Q: How can a small helical binder grip a site made mostly of loops, where nonpolar side chains lie among charges and backbone groups that water already satisfies? The target is a dioxygenase ferredoxin reductase component from Pseudomonadota, and the binder has 71 residues.

Target sequence: MTWHTLCGSDELPVGEMKSFIVDKHKIVLYHLSDGFFATQASCTHTFAPLARGKQLEDCKVQCPLHRARFDIRTGAVLDWANFPPGIQLLNVVRGEKALQTYKVSVKSGQVRVSVPEA

Starting binder: DSLSISIKTVKKIADKNGGSSLRFKIARILIYLAKYDYDFYKKYKDDDDSVEDTLNDAKADVETAIKLINQ

In silico complex, binder last:
Amino acid sequence: MTWHTLCGSDELPVGEMKSFIVDKHKIVLYHLSDGFFATQASCTHTFAPLARGKQLEDCKVQCPLHRARFDIRTGAVLDWANFPPGIQLLNVVRGEKALQTYKVSVKSGQVRVSVPEA
Amino acid sequence: DSLSISIKTVKKIADKNGGSSLRFKIARILIYLAKYDYDFYKKYKDDDDSVEDTLNDAKADVETAIKLINQ
Repeated sequence: MTWHTLCGSDELPVGEMKSFIVDKHKIVLYHLSDGFFATQASCTHTFAPLARGKQLEDCKVQCPLHRARFDIRTGAVLDWANFPPGIQLLNVVRGEKALQTYKVSVKSGQVRVSVPEA
Repeated sequence: DSLSISIKTVKKIADKNGGSSLRFKIARILIYLAKYDYDFYKKYKDDDDSVEDTLNDAKADVETAIKLINQ
């Protein structure tokens, strides 16, 4: 595990999210009311880019493609893929899977993420 | 492009036969899902290279639908 600087803490407003590529890891950084959090960038259902989705209720990210919802702080599945109608056919072979999360710290006004070594 | 043509062709075949057997009904659903994913890919393909996986998912769904209509 190694730490990498992503951005200044003032560069991402509360309620916003932004994607980064860190040493081959694609991640999304979220600024929630209680701090910064990070997950893998791809939805676990069909790999859609989570940064193009929605942040909801200071706790959830909704995938823009099939509307799976995950807890940003834990990566836990809150609602599995439910859009468009008929997606349930694919859910037979694509079971629920949580997002990978990454540790985030703020040091000297810089947001850092811990990722596995390349 | 060839994926759009495949989607339209398979959709026509599946719609024509969709009320007759389960395999055609499943093929209709798969081609509908493939079109949805493909339209998403087309929307973002110039802006985000991560949507290439969405294209691959759409292609896989089309291939499965083709197998079903050809059983």

A: Its contacts must repay the cost of displacing that water. Every structure and binding effect discussed here is computed, and none is measured in a laboratory.

Q: Take each mutant against the parent, meaning the best binder so far. What comes of Ser6Ile in helix 1 with Ile69Leu in helix 3?

A: The starting binder has no reliable placement on the target, so its residues have no assignable contacts. This pair is predicted to leave binding about the same, with the placement still uncertain. The parent stays, as it does after any tie or loss.

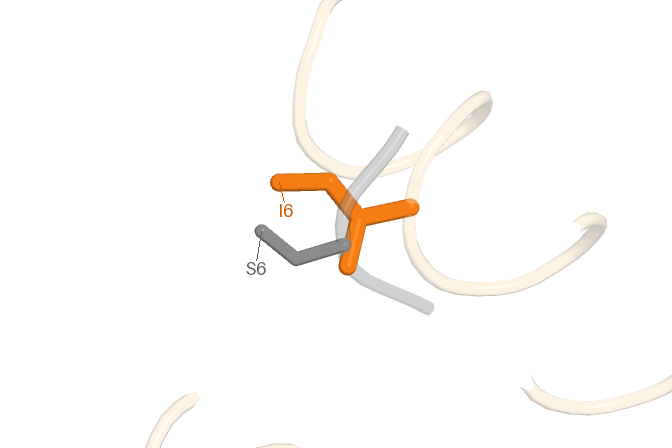
Binder mutation Ser6Ile, with the old side chain gray and the new orange; target residues, blue in other close-ups, are too distant to appear. Only one of the repeated predictions is pictured each time, with dashes for its possible hydrogen bonds; the text counts only contacts that most of the models share.

Q: And Leu30Met with Leu33Phe, in helix 2?

A: They are expected to hurt. Both positions stay nonpolar, and without a dependable model of the complex the cause is unclear.

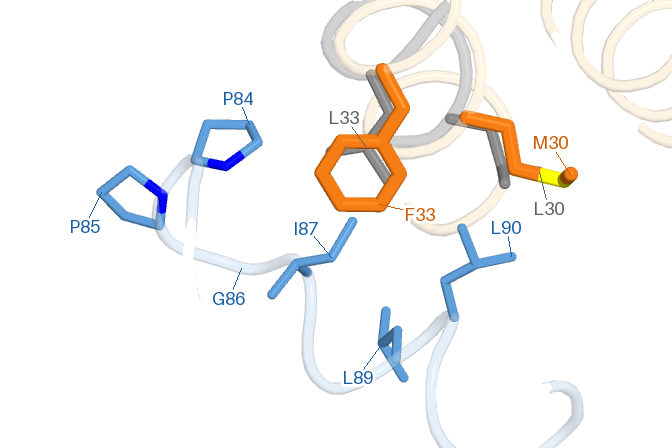
Leu30Met and Leu33Phe near target Pro84, Gly86, Ile87, Leu89 and Leu90.

Q: What about Ile29Met in helix 2 with Asp53Glu in helix 3?

A: The prediction hardly moves. These conservative mutations leave the binding mode unresolved.

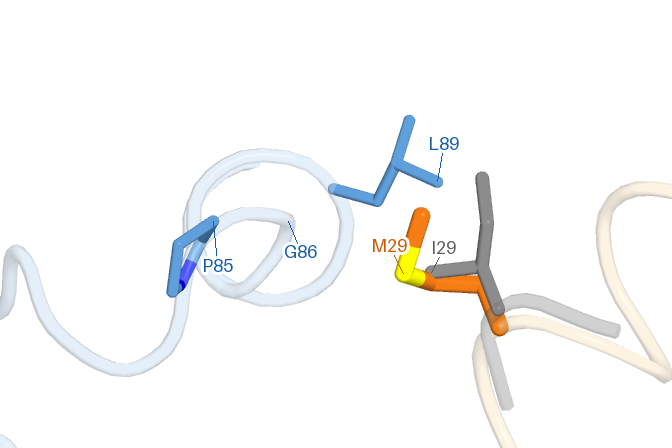
Ile29Met beside target Pro85, Gly86 and Leu89.

Q: Suppose helix 2 takes Leu33Met and Phe40Val.

A: That mutant is inferior by the score. It gives up an aromatic ring, but no trustworthy contacts show which mutation is responsible.

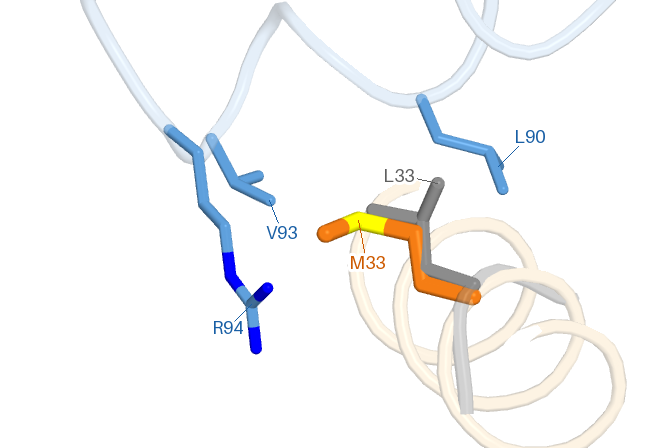
Leu33Met near target Leu90, Val93 and Arg94, with the old binder overlaid on the new pose.

Q: What does Phe40Tyr do alone?

A: The added hydroxyl is predicted to impair binding. A polar tip may be unwelcome here, though the placement is too doubtful to tell.

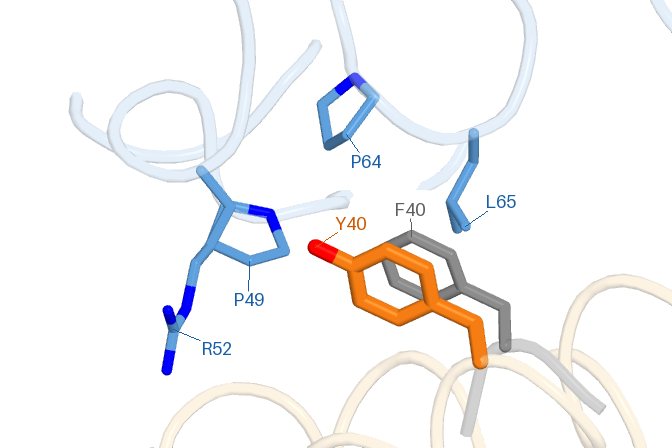
Phe40Tyr with target Pro49, Arg52, Pro64 and Leu65.

Q: How about a charge in helix 2, Leu22Lys?

A: It is computed to be roughly neutral. The lysine finds no consistent partner on the target, which may be why.

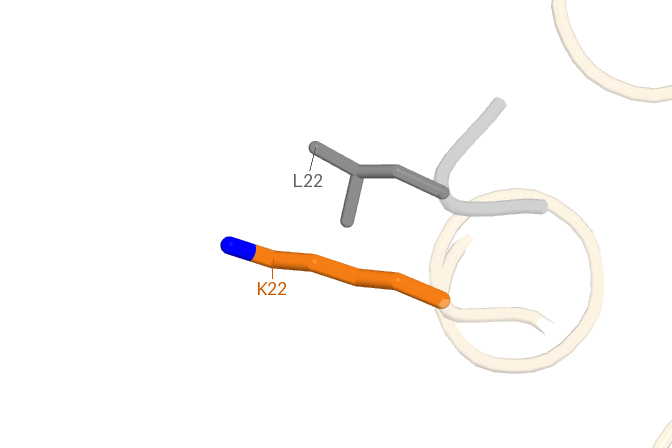
Leu22Lys, with no target residue near enough to draw.

Q: And removing a charge from that helix, with Asp37Leu?

A: This is computed to be unfavorable. The complex remains ill-defined, so a polar role for the aspartate is only a guess.

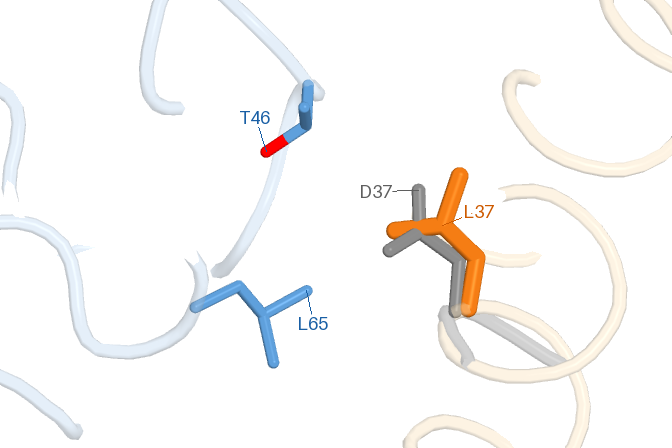
Asp37Leu near target Thr46 and Leu65, with the old binder overlaid on the new pose.

Q: What happens with Thr54Ile and Asp57Met in helix 3?

A: Neither old residue has a known partner. The pair is predicted to improve binding, and this mutant becomes the parent. The binder now takes a definite position, with Ile54 against target Ala48 and Leu65, and Met57 against target Thr46, Phe47 and Arg94. Nonpolar side chains probably cover this patch at less cost than a hydroxyl and a carboxylate, which must shed water. The credit belongs to the pair.

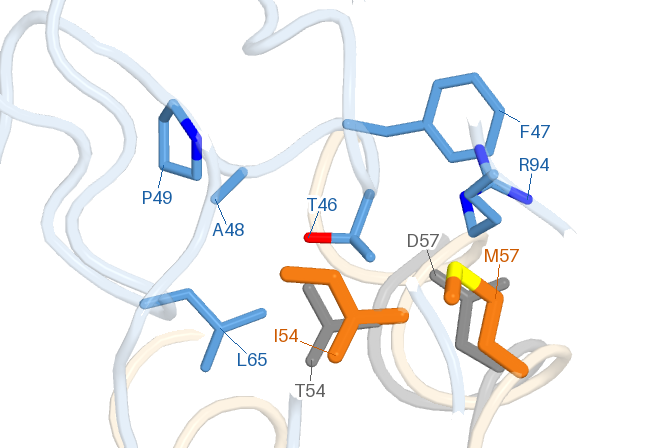
Thr54Ile and Asp57Met among target Thr46, Phe47, Ala48, Leu65 and Arg94.

Q: On that parent, what of Leu33Gln with Ser50Asp?

A: Binder Leu33 rests on target Pro84, Gly86, Ile87 and Leu90, while Ser50, in helix 3, grazes target Lys26, Phe47 and Pro49. The mutations are expected to hurt badly, and the binder loses its defined position. An amide in a nonpolar patch is a plausible cause, although the new aspartate may contribute.

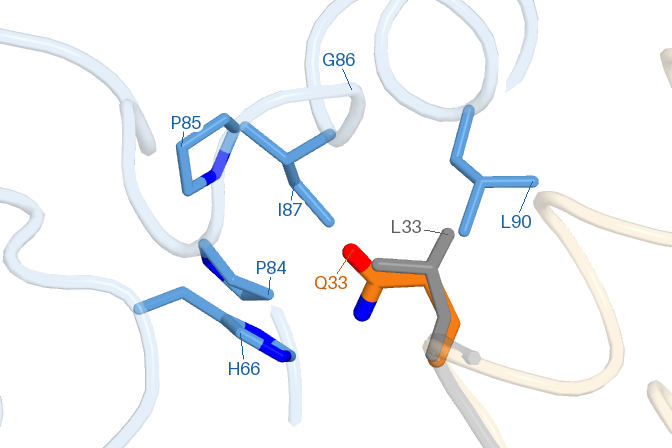
Leu33Gln facing target Pro84, Gly86, Ile87 and Leu90.

Q: And Ser50Tyr, paired with Lys11Leu in helix 1?

A: Ser50 has only those glancing contacts, and binder Lys11 has no persistent ones. Predicted binding is essentially unchanged. Tyr50 leans on target Lys26, Leu11 stays unengaged, and binder Asp47 gains a salt bridge to target Arg52. Added contacts evidently need not bring a net gain.

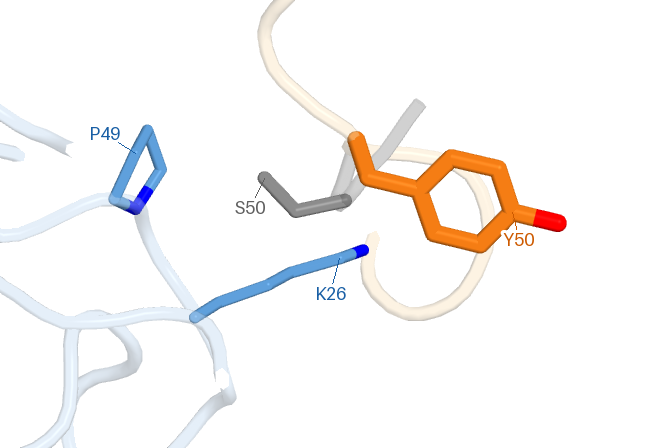
Ser50Tyr beside target Lys26 and Pro49.

Q: What about Asp61Leu in helix 3?

A: The aspartate just brushes target Leu90. The mutant is far superior by the score and becomes the parent. Yet leucine also only brushes Leu90, and binder Leu33 loses its contact with that residue, so the contacts do not explain the gain. Removing a charge beside a nonpolar surface may help, as may leucine's greater preference for helices.

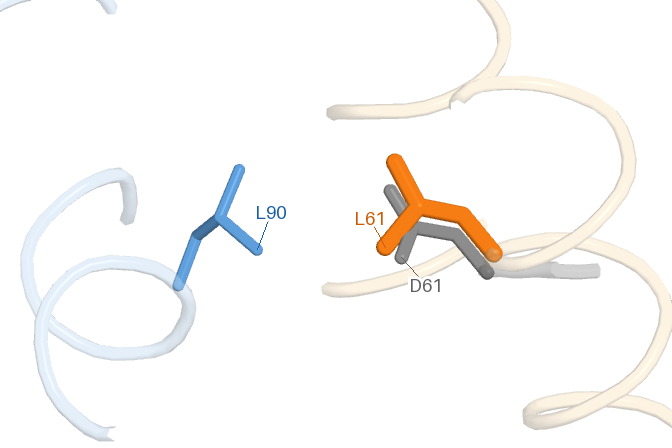
Asp61Leu next to target Leu90.

Q: How does Ile29Lys with Asp48Glu fare?

A: Binder Ile29 touches target Gly86 and Leu89. Asp48, in the loop before helix 3, lies against target Pro49 and forms a salt bridge with Arg52. The result is a computed tie. Lys29 still reaches Leu89, and Glu48 keeps the aspartate's partners while packing against Arg52. Elsewhere, binder Leu33 trades target Gly86 for Leu90, and binder Val51 leaves Pro49. The retained acid and lysine's long hydrocarbon stem probably make adequate substitutes.

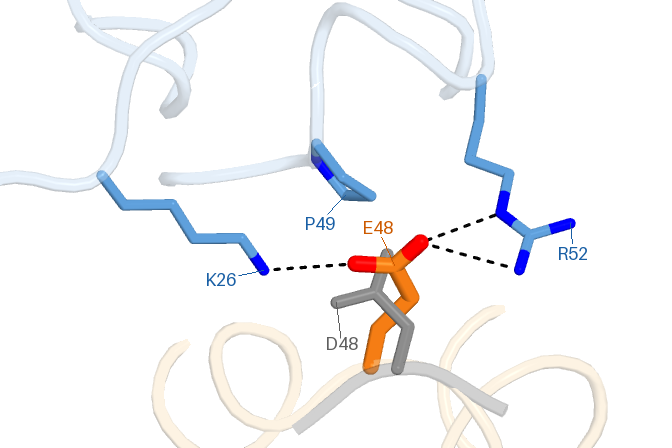
Asp48Glu with target Lys26, Pro49 and Arg52.

Q: What if Asp48Trp comes with Tyr32Val?

A: Asp48 has the same partners, and Tyr32, in helix 2, sits on target Pro84. Binding is expected to stay about level. Val32 loses steady contact, while Trp48 spreads over target Ser19, Ala41 and Pro49. Binder Asp47 takes over the bridge to Arg52, so gains may offset losses.

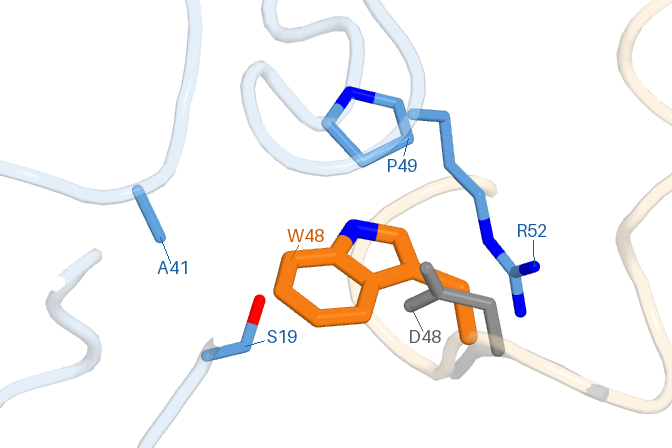
Asp48Trp among target Ser19, Ala41, Pro49 and Arg52.

Q: And Tyr32Phe with Leu33Met?

A: Both old residues touch target Pro84, and Leu33 also meets Gly86 and Ile87. This pair is predicted to impair binding severely. Phe32 keeps Pro84, but Met33 holds only Ile87. A flexible, unbranched chain may fit this patch poorly, though the missing tyrosine hydroxyl could matter too.

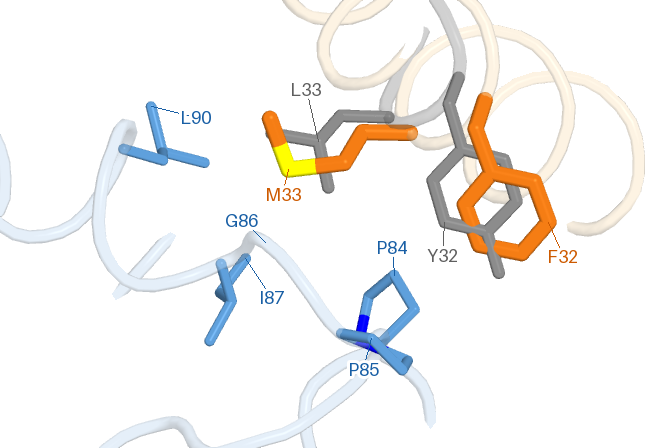
Tyr32Phe and Leu33Met near target Pro84, Gly86 and Ile87.

Q: What about Leu33Val with Asp53Gly?

A: Leu33 covers that same patch, and Asp53 lies against target Phe47. The pair is computed to be favorable, and both mutations carry forward. Val33 retains Gly86 and Ile87, while Gly53 scarcely reaches Phe47. Sparser contacts do not explain an improvement. Perhaps compact valine suffices, and removing a carboxylate beside an aromatic ring helps, but the effects cannot be separated.

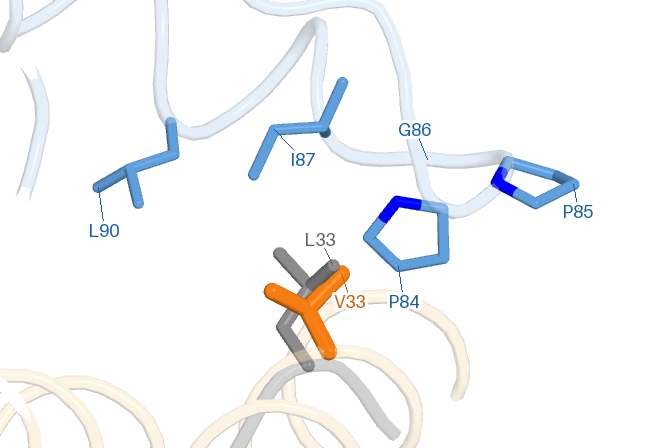
Leu33Val facing target Pro84, Gly86, Ile87 and Leu90.

Q: How does Ile54Pro turn out?

A: In this parent, Ile54 contacts target Thr46, Ala48 and Leu65. Proline is expected to hurt. It keeps Ala48 and Leu65 but loses Thr46. Binder Val33 also leaves its patch and Asp48 leaves target Pro49, although binder Asp47 picks up target Arg52 and binder Asp49 picks up Pro49. Proline lacks the backbone hydrogen that a helix uses for bonding, so it may distort helix 3 and shift the interface.

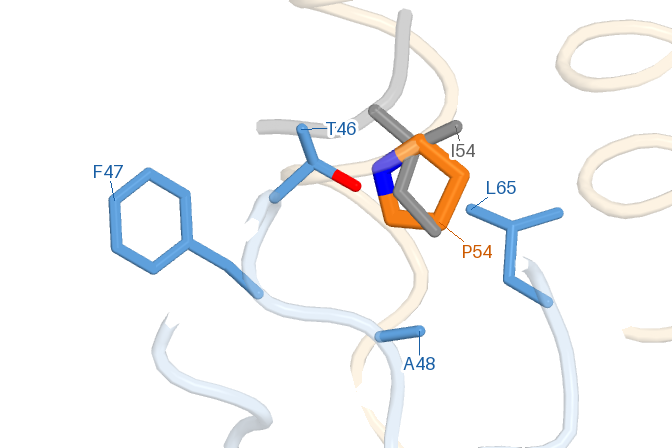
Ile54Pro with target Thr46, Phe47, Ala48 and Leu65.

Q: And Phe40Ile?

A: The ring spans target Pro49, Pro64 and Leu65. Its replacement is far inferior by the score. Ile40 reaches only Leu65, binder Val33 slips from target Gly86 and Ile87 to Pro84, and binder Asp48 loses Pro49. Being nonpolar seems insufficient without the ring's breadth.

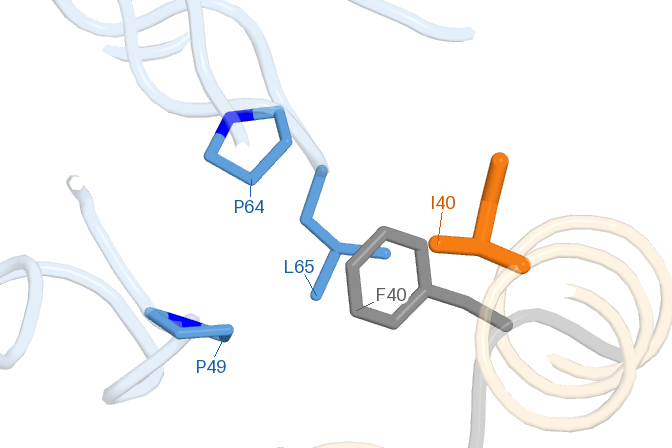
Phe40Ile opposite target Pro49, Pro64 and Leu65.

Q: What of Tyr36Ala with Ile54Gly?

A: Tyr36, in helix 2, hydrogen-bonds to the backbone of target Leu65 and nestles against Leu65, His66, Phe83 and Pro84. Ile54 covers target Thr46, Ala48 and Leu65. Trimming both is computed to be strongly unfavorable, and no reliable placement survives. Lost packing around Leu65 is the likely cause, and glycine may also loosen the helix. Neither mutation can be blamed alone.

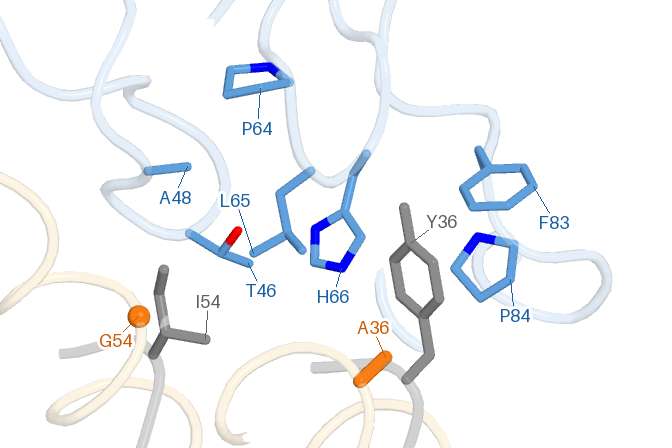
Tyr36Ala and Ile54Gly with target Thr46, Ala48, Leu65, His66, Phe83 and Pro84.

Q: Which design is best overall?

A: The one carrying Leu33Val, Asp53Gly, Thr54Ile, Asp57Met and Asp61Leu. It is far superior to the start by the score, and its interface is modelled with confidence.

Its sequence: DSLSISIKTVKKIADKNGGSSLRFKIARILIYVAKYDYDFYKKYKDDDDSVEGILNMAKALVETAIKLINQ

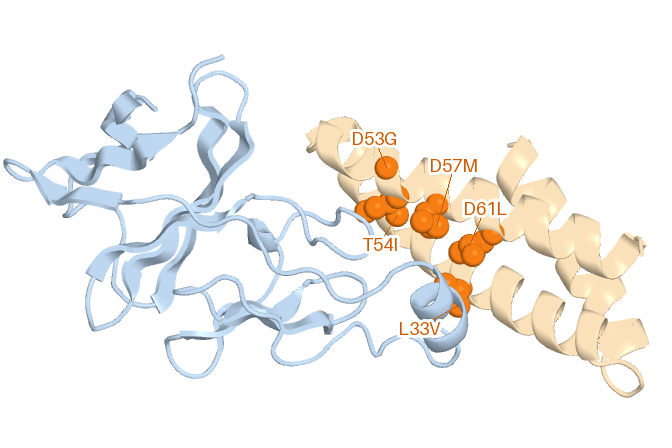
The whole final complex, with the target pale blue, the binder pale orange and side chains that differ from the start as orange spheres.

Q: So what does this target want from a binder?

A: The predictions favor a nonpolar face built from helices 2 and 3 around target Leu65. On the binder, that means tyrosine at 36 for packing and a backbone hydrogen bond, phenylalanine at 40, and side chains such as isoleucine at 54 and methionine at 57. Position 33 appears to suit branched, nonpolar valine or leucine against target Gly86 and Ile87, while binder Ile29 and Leu30 cover target Leu89. Leucine is much preferred to aspartate at 61.

Polar groups appear to belong where they have partners. In the final model, binder Asp37 hydrogen-bonds to target His66, which may explain the Asp37Leu result, and binder Asp48 and Asp49 pair with target Arg52 and Lys26 respectively, though position 48 tolerates variety.

The predictions argue against leucine at 37, tyrosine or isoleucine at 40, and proline at 54. From paired mutations only, they also discourage glutamine, methionine or phenylalanine at 33, and stripping the side chains from 36 and 54 together.